The binder covers a patch of strands and loops on a head-tail adaptor protein from Selenomonadaceae, a surface where nonpolar side chains lie alongside charged ones. We start with a 65-residue minibinder that lays its first two helices across this patch.

Target: MIIGKLNHRVTLLQYTVVSEDVGFGPQKDWAEVATVWAQVHAPKFQAVAAVGSGDAVIITQGITIRKREDVNKGWRVRLDGRLYNILHVDSSKPAQLTLTTKPVEVDT

Starting binder: DEEEEYEEQLQLMIRFARKFIDLIRQGNPKASKTLREIIYYLEQYYKQDGKPEVLEVILEYRRQQ

Co-folded model of the target and the binder:
């Protein structure tokens, strides 16, 4: 973890069982798991090809939090009221997780 | 150098936003989704830094809409 650089509050969400329904199996939805401090990195171009066609560019945003055992690919982060899908979890460092994210919905 | 990377990514976003605005203006709408995403990030940069060049691109996008 990079102490002194954590300046945002984010909420971690898991798609999980939120209620049971005996007739149809468990009901799933996005459940808030925790609200933690985060460092938000500048967004980065991940792929830049065939710009003339308009579909070749992928942009992601890195979000770093304190190390925890439960966060996985497919979870979401809420940052400033906006939802982000977690595409990758980098747990290689001993004190931190760095999450590669992409917005769920982009407003104009 | 995180500050250097920040500026490099910002300039790339300005460049690609202008390019995609031009492509759409020329009748190629395939860039619309990517342009909206870039504009989202340019709005965040503008909130942080207030740079006039970023605002210019955001306004150009809005005029096209």

Every structure and every effect on binding we discuss is computed, not measured. Each design mutates the current lead, our best binder so far, and is compared with it.

## Design 1: positions 12, 41 and 51

Binder L12 rests on target F45, binder Y41 meets target P43, I59, Q61 and P103, and loop residue K51 has no steady partner. What do L12K, Y41F and K51D do to binding?

Predicted binding becomes much weaker, so we keep the starting binder. The variant has no reliable placement on the target, and we cannot tell which mutation is responsible.

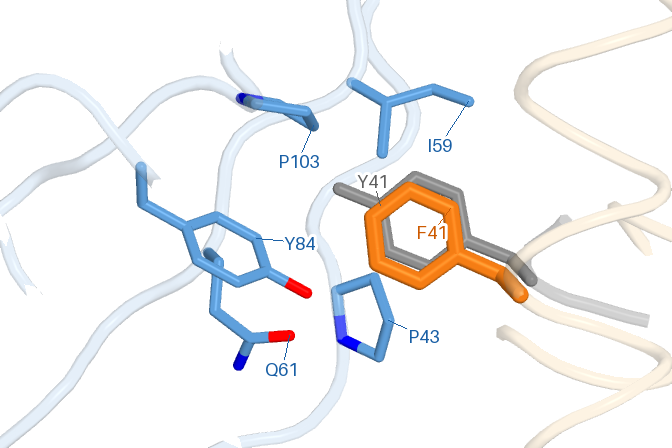
Y41F beside target P43, I59, Q61, Y84 and P103, with the old side chain gray, the new one orange and target residues blue. Here and below, any dashes link polar atoms that lie close in one sampled model; some don't hold up in repeat predictions, and the text doesn't count them.

## Design 2: position 37

E37, on binder helix 2, forms a salt bridge with target K102. Would E37L be preferred over the current lead?

No, the lead is predicted to bind better, and the variant's position is uncertain. Leucine cannot pair with a positive charge, so losing the bridge is a likely cause.

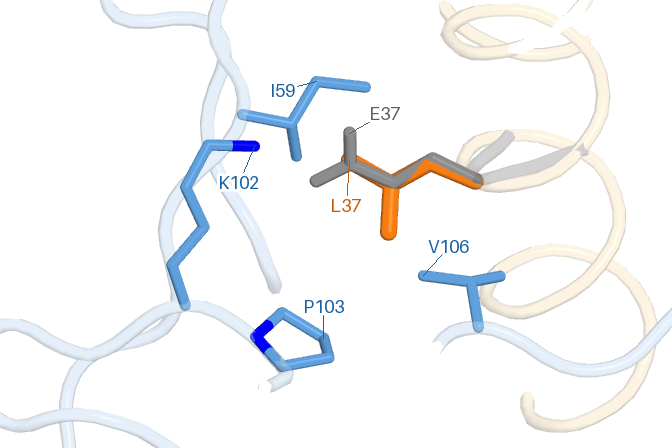
E37L overlaid on the earlier pose, near target I59, K102, P103 and V106.

## Design 3: across three helices

Binder E5 and E37 pair with target K44 and K102 respectively, M13 lies against target P43, F45 and I59, and Y61 makes no lasting contact. Do E5M, M13R, E37D and Y61E weaken binding?

Yes, severely, in the prediction, and no dependable complex emerges. Removing a charge pair or pushing arginine into a nonpolar patch could each hurt, but these effects are not separated.

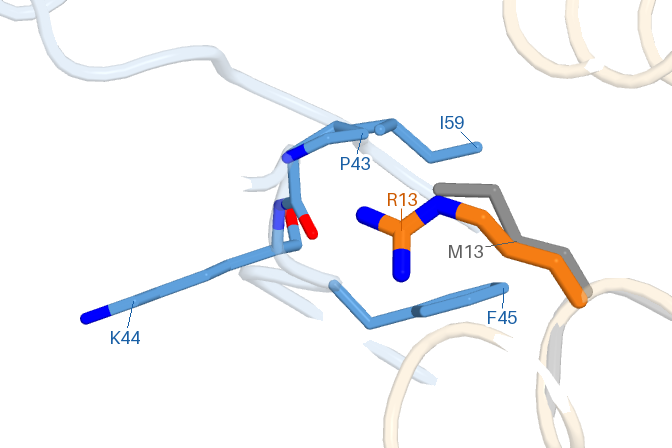
M13R overlaid on the earlier pose, near target P43, K44, F45 and I59.

## Design 4: positions 19, 28, 34 and 36

Binder K19 grazes target V51, N28 has no regular partner, and T34 and R36 lean on target V57 and T108 respectively. How would K19E, N28W, T34R and R36K change the interaction?

They are predicted to weaken it greatly, leaving the binding geometry unresolved. A long, charged arginine may suit the target's valine less well than compact threonine does, though it is only one suspect.

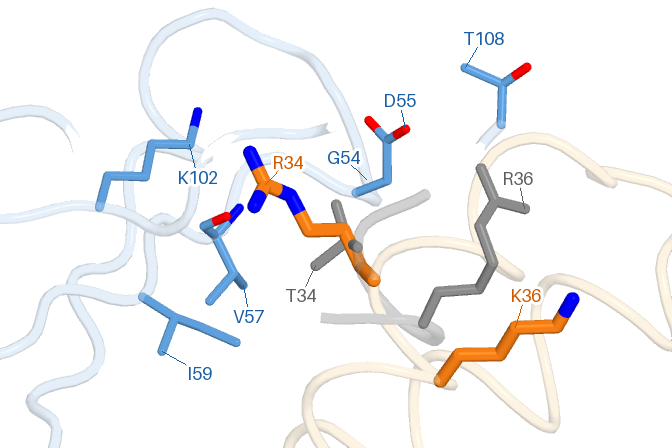
T34R and R36K with target D55, V57, I59, K102 and T108.

## Design 5: along helix 1

Binder Y6 and L23 only brush target A42 and G52 respectively, while M13 sits against target P43, F45 and I59. Does a version with Y6R, M13A and L23K improve on the current lead?

Yes, computed binding improves greatly, and all three mutations go forward. R6 still brushes target A42, A13 rests on target F45, and K23 forms a salt bridge with target D55.

The whole binder also shifts. Its F16 gains target A47, F20 gains target V57, and E37 pairs with target R82, while some packing by binder E5, L12 and F16 disappears. Perhaps the small alanine lets the helix settle differently while lysine anchors it, but the credit belongs to the group.

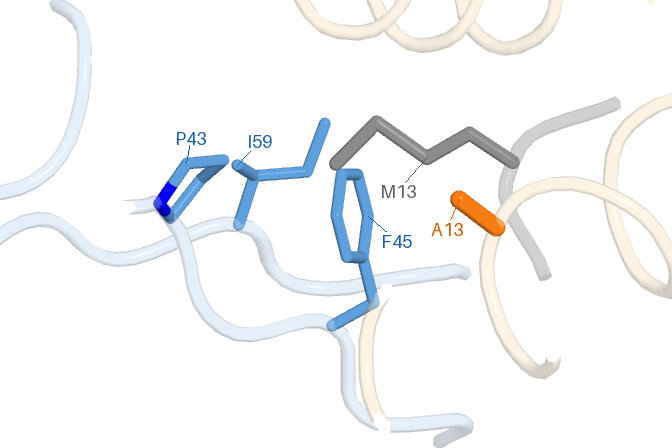
M13A beside target P43, F45 and I59.

## Design 6: position 30

K30, early in binder helix 2, has no consistent contact with the target. Is K30S neutral for binding?

No, it is predicted to be strongly detrimental. Serine makes no steady contact either, yet distant binder Y45 loses its packing against target V40 and P43 and its hydrogen bond to target Q61. The local contacts do not explain why.

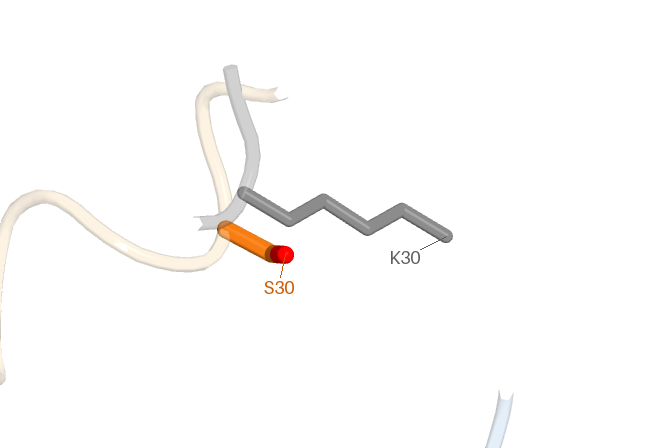
K30S, with no target residue near enough to draw.

## Design 7: position 41

Binder Y41 now nestles among target P43, F45, I59 and P103. What consequence does Y41F alone have?

Modelled binding becomes much weaker, with no trustworthy pose. Only a hydroxyl is removed, and the tyrosine shows no hydrogen bond to the target, so the contacts leave this loss unexplained.

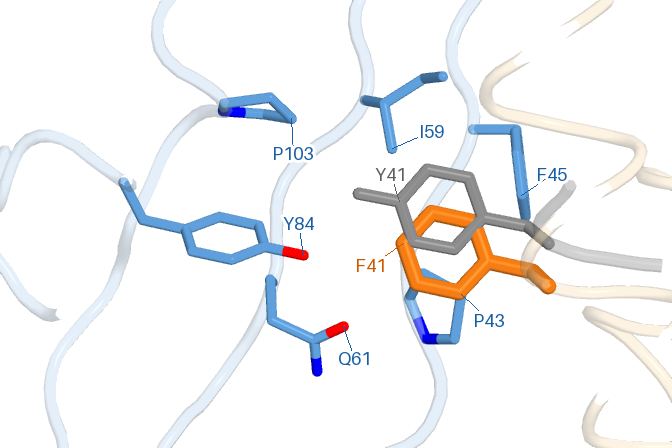
Y41F among target P43, F45, I59 and P103.

## Design 8: positions 12, 29 and 41

Binder L12 now just skims target F45, P29 has no steady partner, and Y41 occupies the same nonpolar patch. Would we prefer a variant with L12K, P29R and Y41F?

No, neither binder is predicted to do better, so the current lead stays. K12 still skims the target, R29 finds no partner, and F41 keeps the tyrosine's packing. Binder E5 loses its bridge to target K44, and binder Y45 loses target V40 and Q61. Phenylalanine apparently can fill this site, depending on the surrounding sequence.

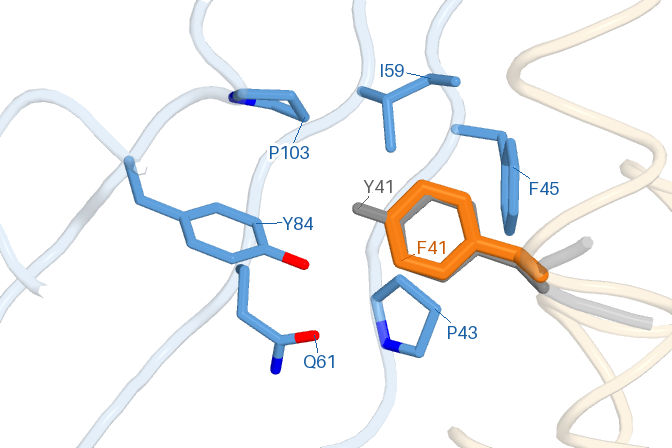
Y41F with target P43, F45, I59, Q61, Y84 and P103.

## Design 9: positions 23, 40, 44 and 46

Binder K23 pairs with target D55, Y40 lies against target R82, Q44 lacks a regular contact, and Y46 grazes target A42 and P43. Do K23R, Y40F, Q44Y and Y46H weaken binding?

Yes, the computed loss is large, and the variant cannot be placed reliably. K23R keeps a charge and Y40F keeps a ring, but we can neither clear nor blame any one mutation.

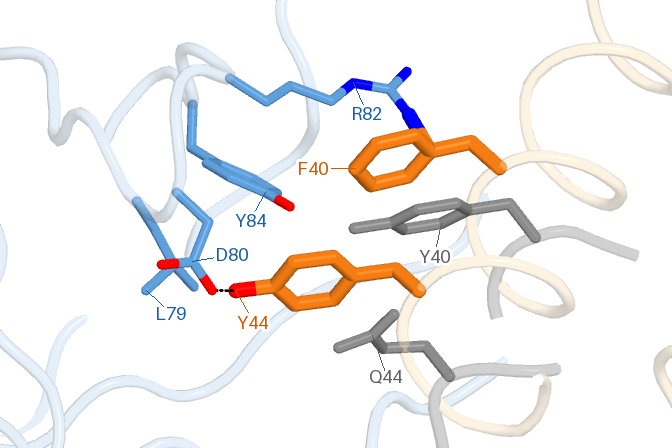
Y40F and Q44Y near target L79, D80, R82 and Y84.

## Design 10: positions 12, 15, 41 and 47

Binder L12 lightly touches target F45, Y41 meets target P43, F45, I59 and P103, and R15 and K47 make no lasting contacts. How would L12K, R15G, Y41F and K47A change the interaction?

They are expected to strengthen it, and this becomes the current lead. K12 and F41 keep their predecessors' contacts, while G15 and A47 gain none, so the contacts offer no explanation. Since design 8 also carries L12K and Y41F, the difference presumably involves R15G, K47A or keeping P29.

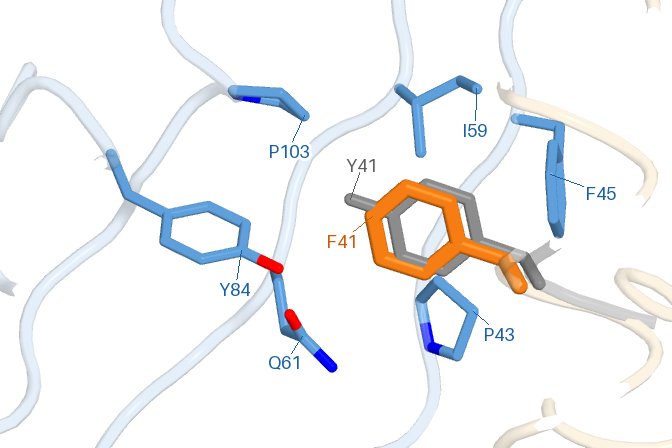
Y41F against target P43, F45, I59 and P103.

## Design 11: positions 9, 23, 37 and 40

Binder Q9 lies along target K44 and hydrogen-bonds to the backbone of target F45. Binder K23 touches target D55, while E37 and Y40 both engage target R82. Do Q9M, K23I, E37A and Y40K improve binding?

No, predicted binding declines sharply, and no convincing arrangement appears. The likely trouble is that polar partners are stripped away while a positive charge arrives beside the target's arginine.

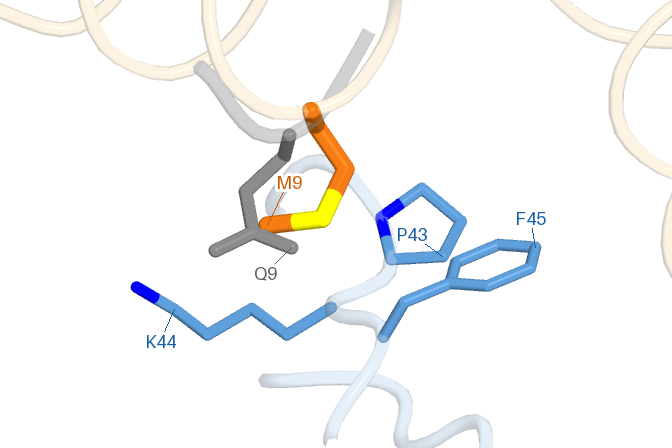
Q9M beside target P43, K44 and F45.

## Design 12: position 46

Y46, at the end of binder helix 2, rests on target P43. Is Y46L a neutral change?

No, it is computed to be beneficial, and it joins the current lead. Leucine reaches both P43 and F45 on the target. Next door, binder Y45 leaves target Q61 and hydrogen-bonds to target D80. The smaller, branched side chain probably fits this nonpolar corner better than a broad ring.

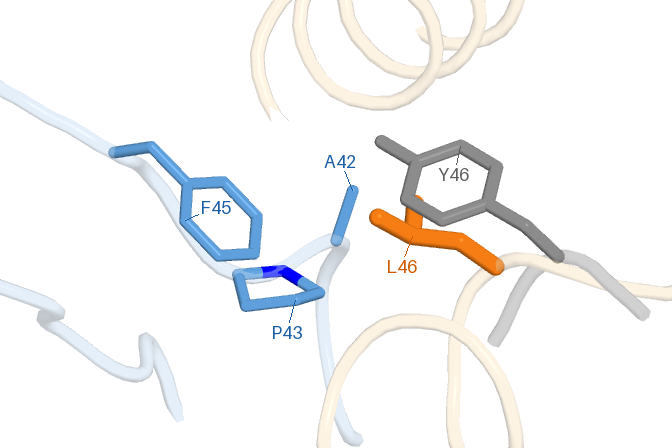
Y46L beside target A42, P43 and F45.

## Design 13: position 40

The ring of binder Y40 lies against target R82. What does Y40K by itself do to binding?

Predicted binding becomes far weaker, and the pose is no longer dependable. An aromatic ring offers arginine a favorable face, whereas lysine brings a like charge, so lost packing and repulsion plausibly both contribute. This mutation could also account for design 11.

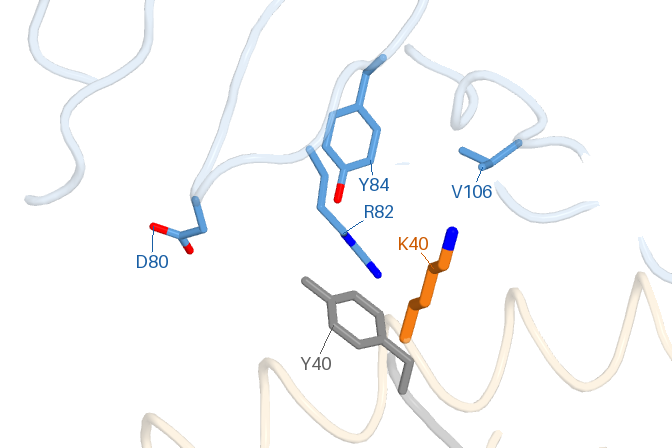
Y40K near target D80, R82, Y84 and V106.

## Design 14: position 45

Binder Y45 contacts target V40, P43 and L79 and hydrogen-bonds to target D80. Would Y45F be preferred?

No, the two are predicted to bind about equally, and tyrosine stays. Phenylalanine keeps the packing without the hydrogen bond, and binder N28 gains a hydrogen bond to the backbone of target S53. The ring seems to matter more here than the hydroxyl.

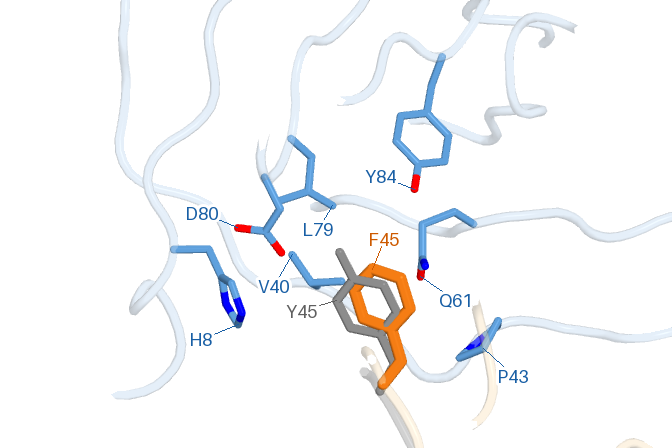
Y45F among target V40, P43, Q61, L79 and D80.

## Design 15: positions 14, 46 and 48

Binder L46 touches target P43 and F45, while I14 and Q48 have no steady target partners. Do I14V, L46Y and Q48R weaken binding?

Yes, modelled binding falls. V14 and R48 find no partners, but Y46 meets target A42, P43 and F45 and hydrogen-bonds to the P43 backbone. Binder F16 gains target Q46, and binder Y45 switches from target D80 back to Q61. Added contacts need not mean a better design. The result fits a preference for leucine, although the other mutations may contribute.

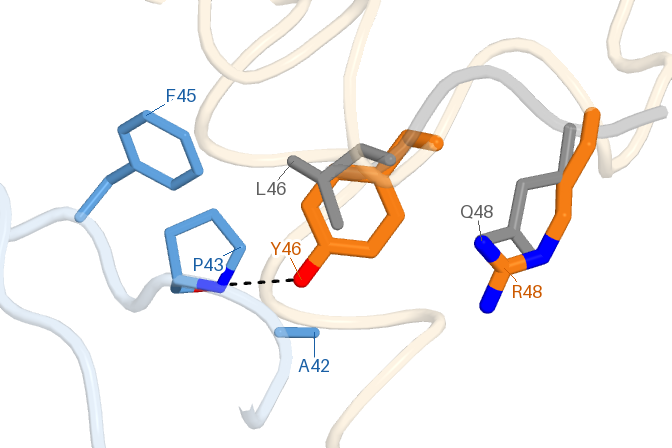
L46Y and Q48R with target A42, P43 and F45.

## Design 16: positions 16, 19 and 46

Binder F16 spans target F45, A47 and V57, K19 has no regular contact, and L46 covers target P43 and F45. Does the version with F16H, K19R and L46E bind better?

No, computed binding declines steeply. H16 keeps target A47 and V57 but loses F45, and neither R19 nor E46 holds a contact. Binder Y45 also loses target V40, P43 and D80. More polar side chains probably cover this greasy patch poorly, though we cannot apportion the loss.

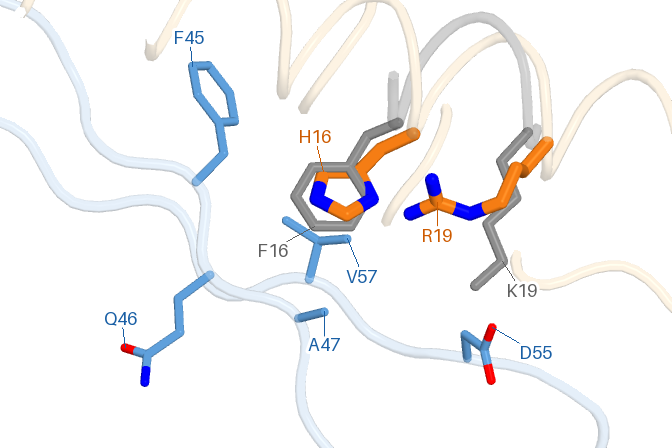
F16H and K19R near target F45, Q46, A47, D55 and V57.

## Design 17: position 28

N28, in the loop between the binder's first two helices, makes no consistent target contact. Is N28S neutral?

No, it is predicted to be very detrimental. Serine has no steady contact either, so the interface gives no explanation. Asparagine readily adopts unusual backbone angles and may help shape the turn, but that is conjecture.

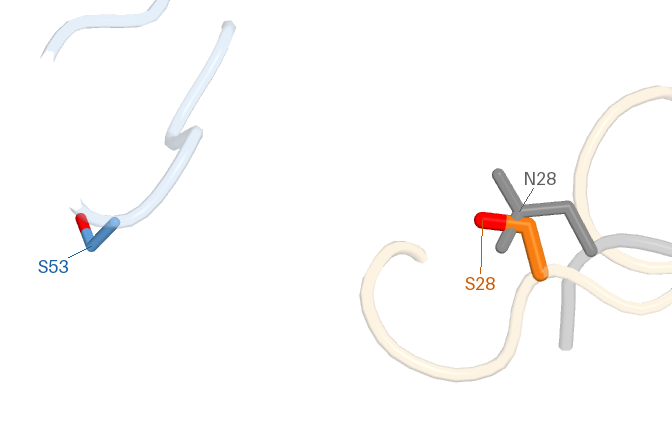
N28S near target S53.

## What this target wants

The best overall is design 12, predicted to bind far better than the start. It carries Y6R, L12K, M13A, R15G, L23K, Y41F, Y46L and K47A.

Final binder: DEEEEREEQLQKAIGFARKFIDKIRQGNPKASKTLREIIYFLEQYLAQDGKPEVLEVILEYRRQQ

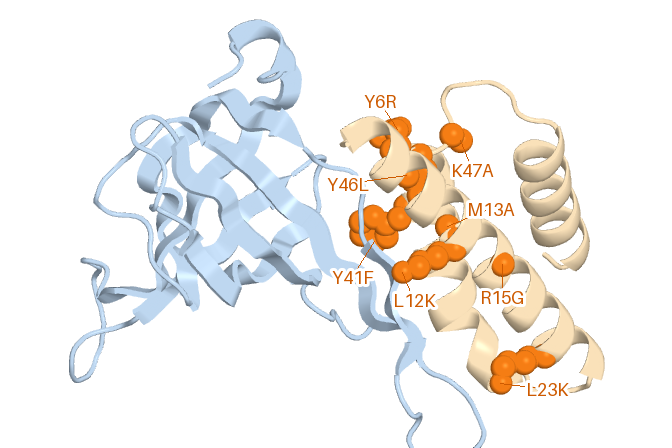
The final complex, with the target pale blue, the binder pale orange and side chains that differ from the start as orange spheres.

The predictions favor nonpolar cover over target P43, F45, V57 and I59. Binder helix 1 supplies a small A13, adopted within a group of mutations, and aromatic F16 and F20. Helix 2 supplies compact T34, rings at 41 and 45, and leucine at 46. Either tyrosine or phenylalanine serves at 45, whereas phenylalanine at 41 depends on its company.

Around that center, the favored designs match the target's polar groups. Binder E2 hydrogen-bonds to target Q39, Q9 reaches the backbone of target F45, and acidic E37 and aromatic Y40 together hold target R82.

The predictions argue against lysine at binder position 40 and against losing the acid at 37. Less directly, they disfavor charges at 13, 34 and 46 and a polar ring at 16. They also favor keeping binder N28 and K30, where serine is costly even though neither residue steadily touches the target.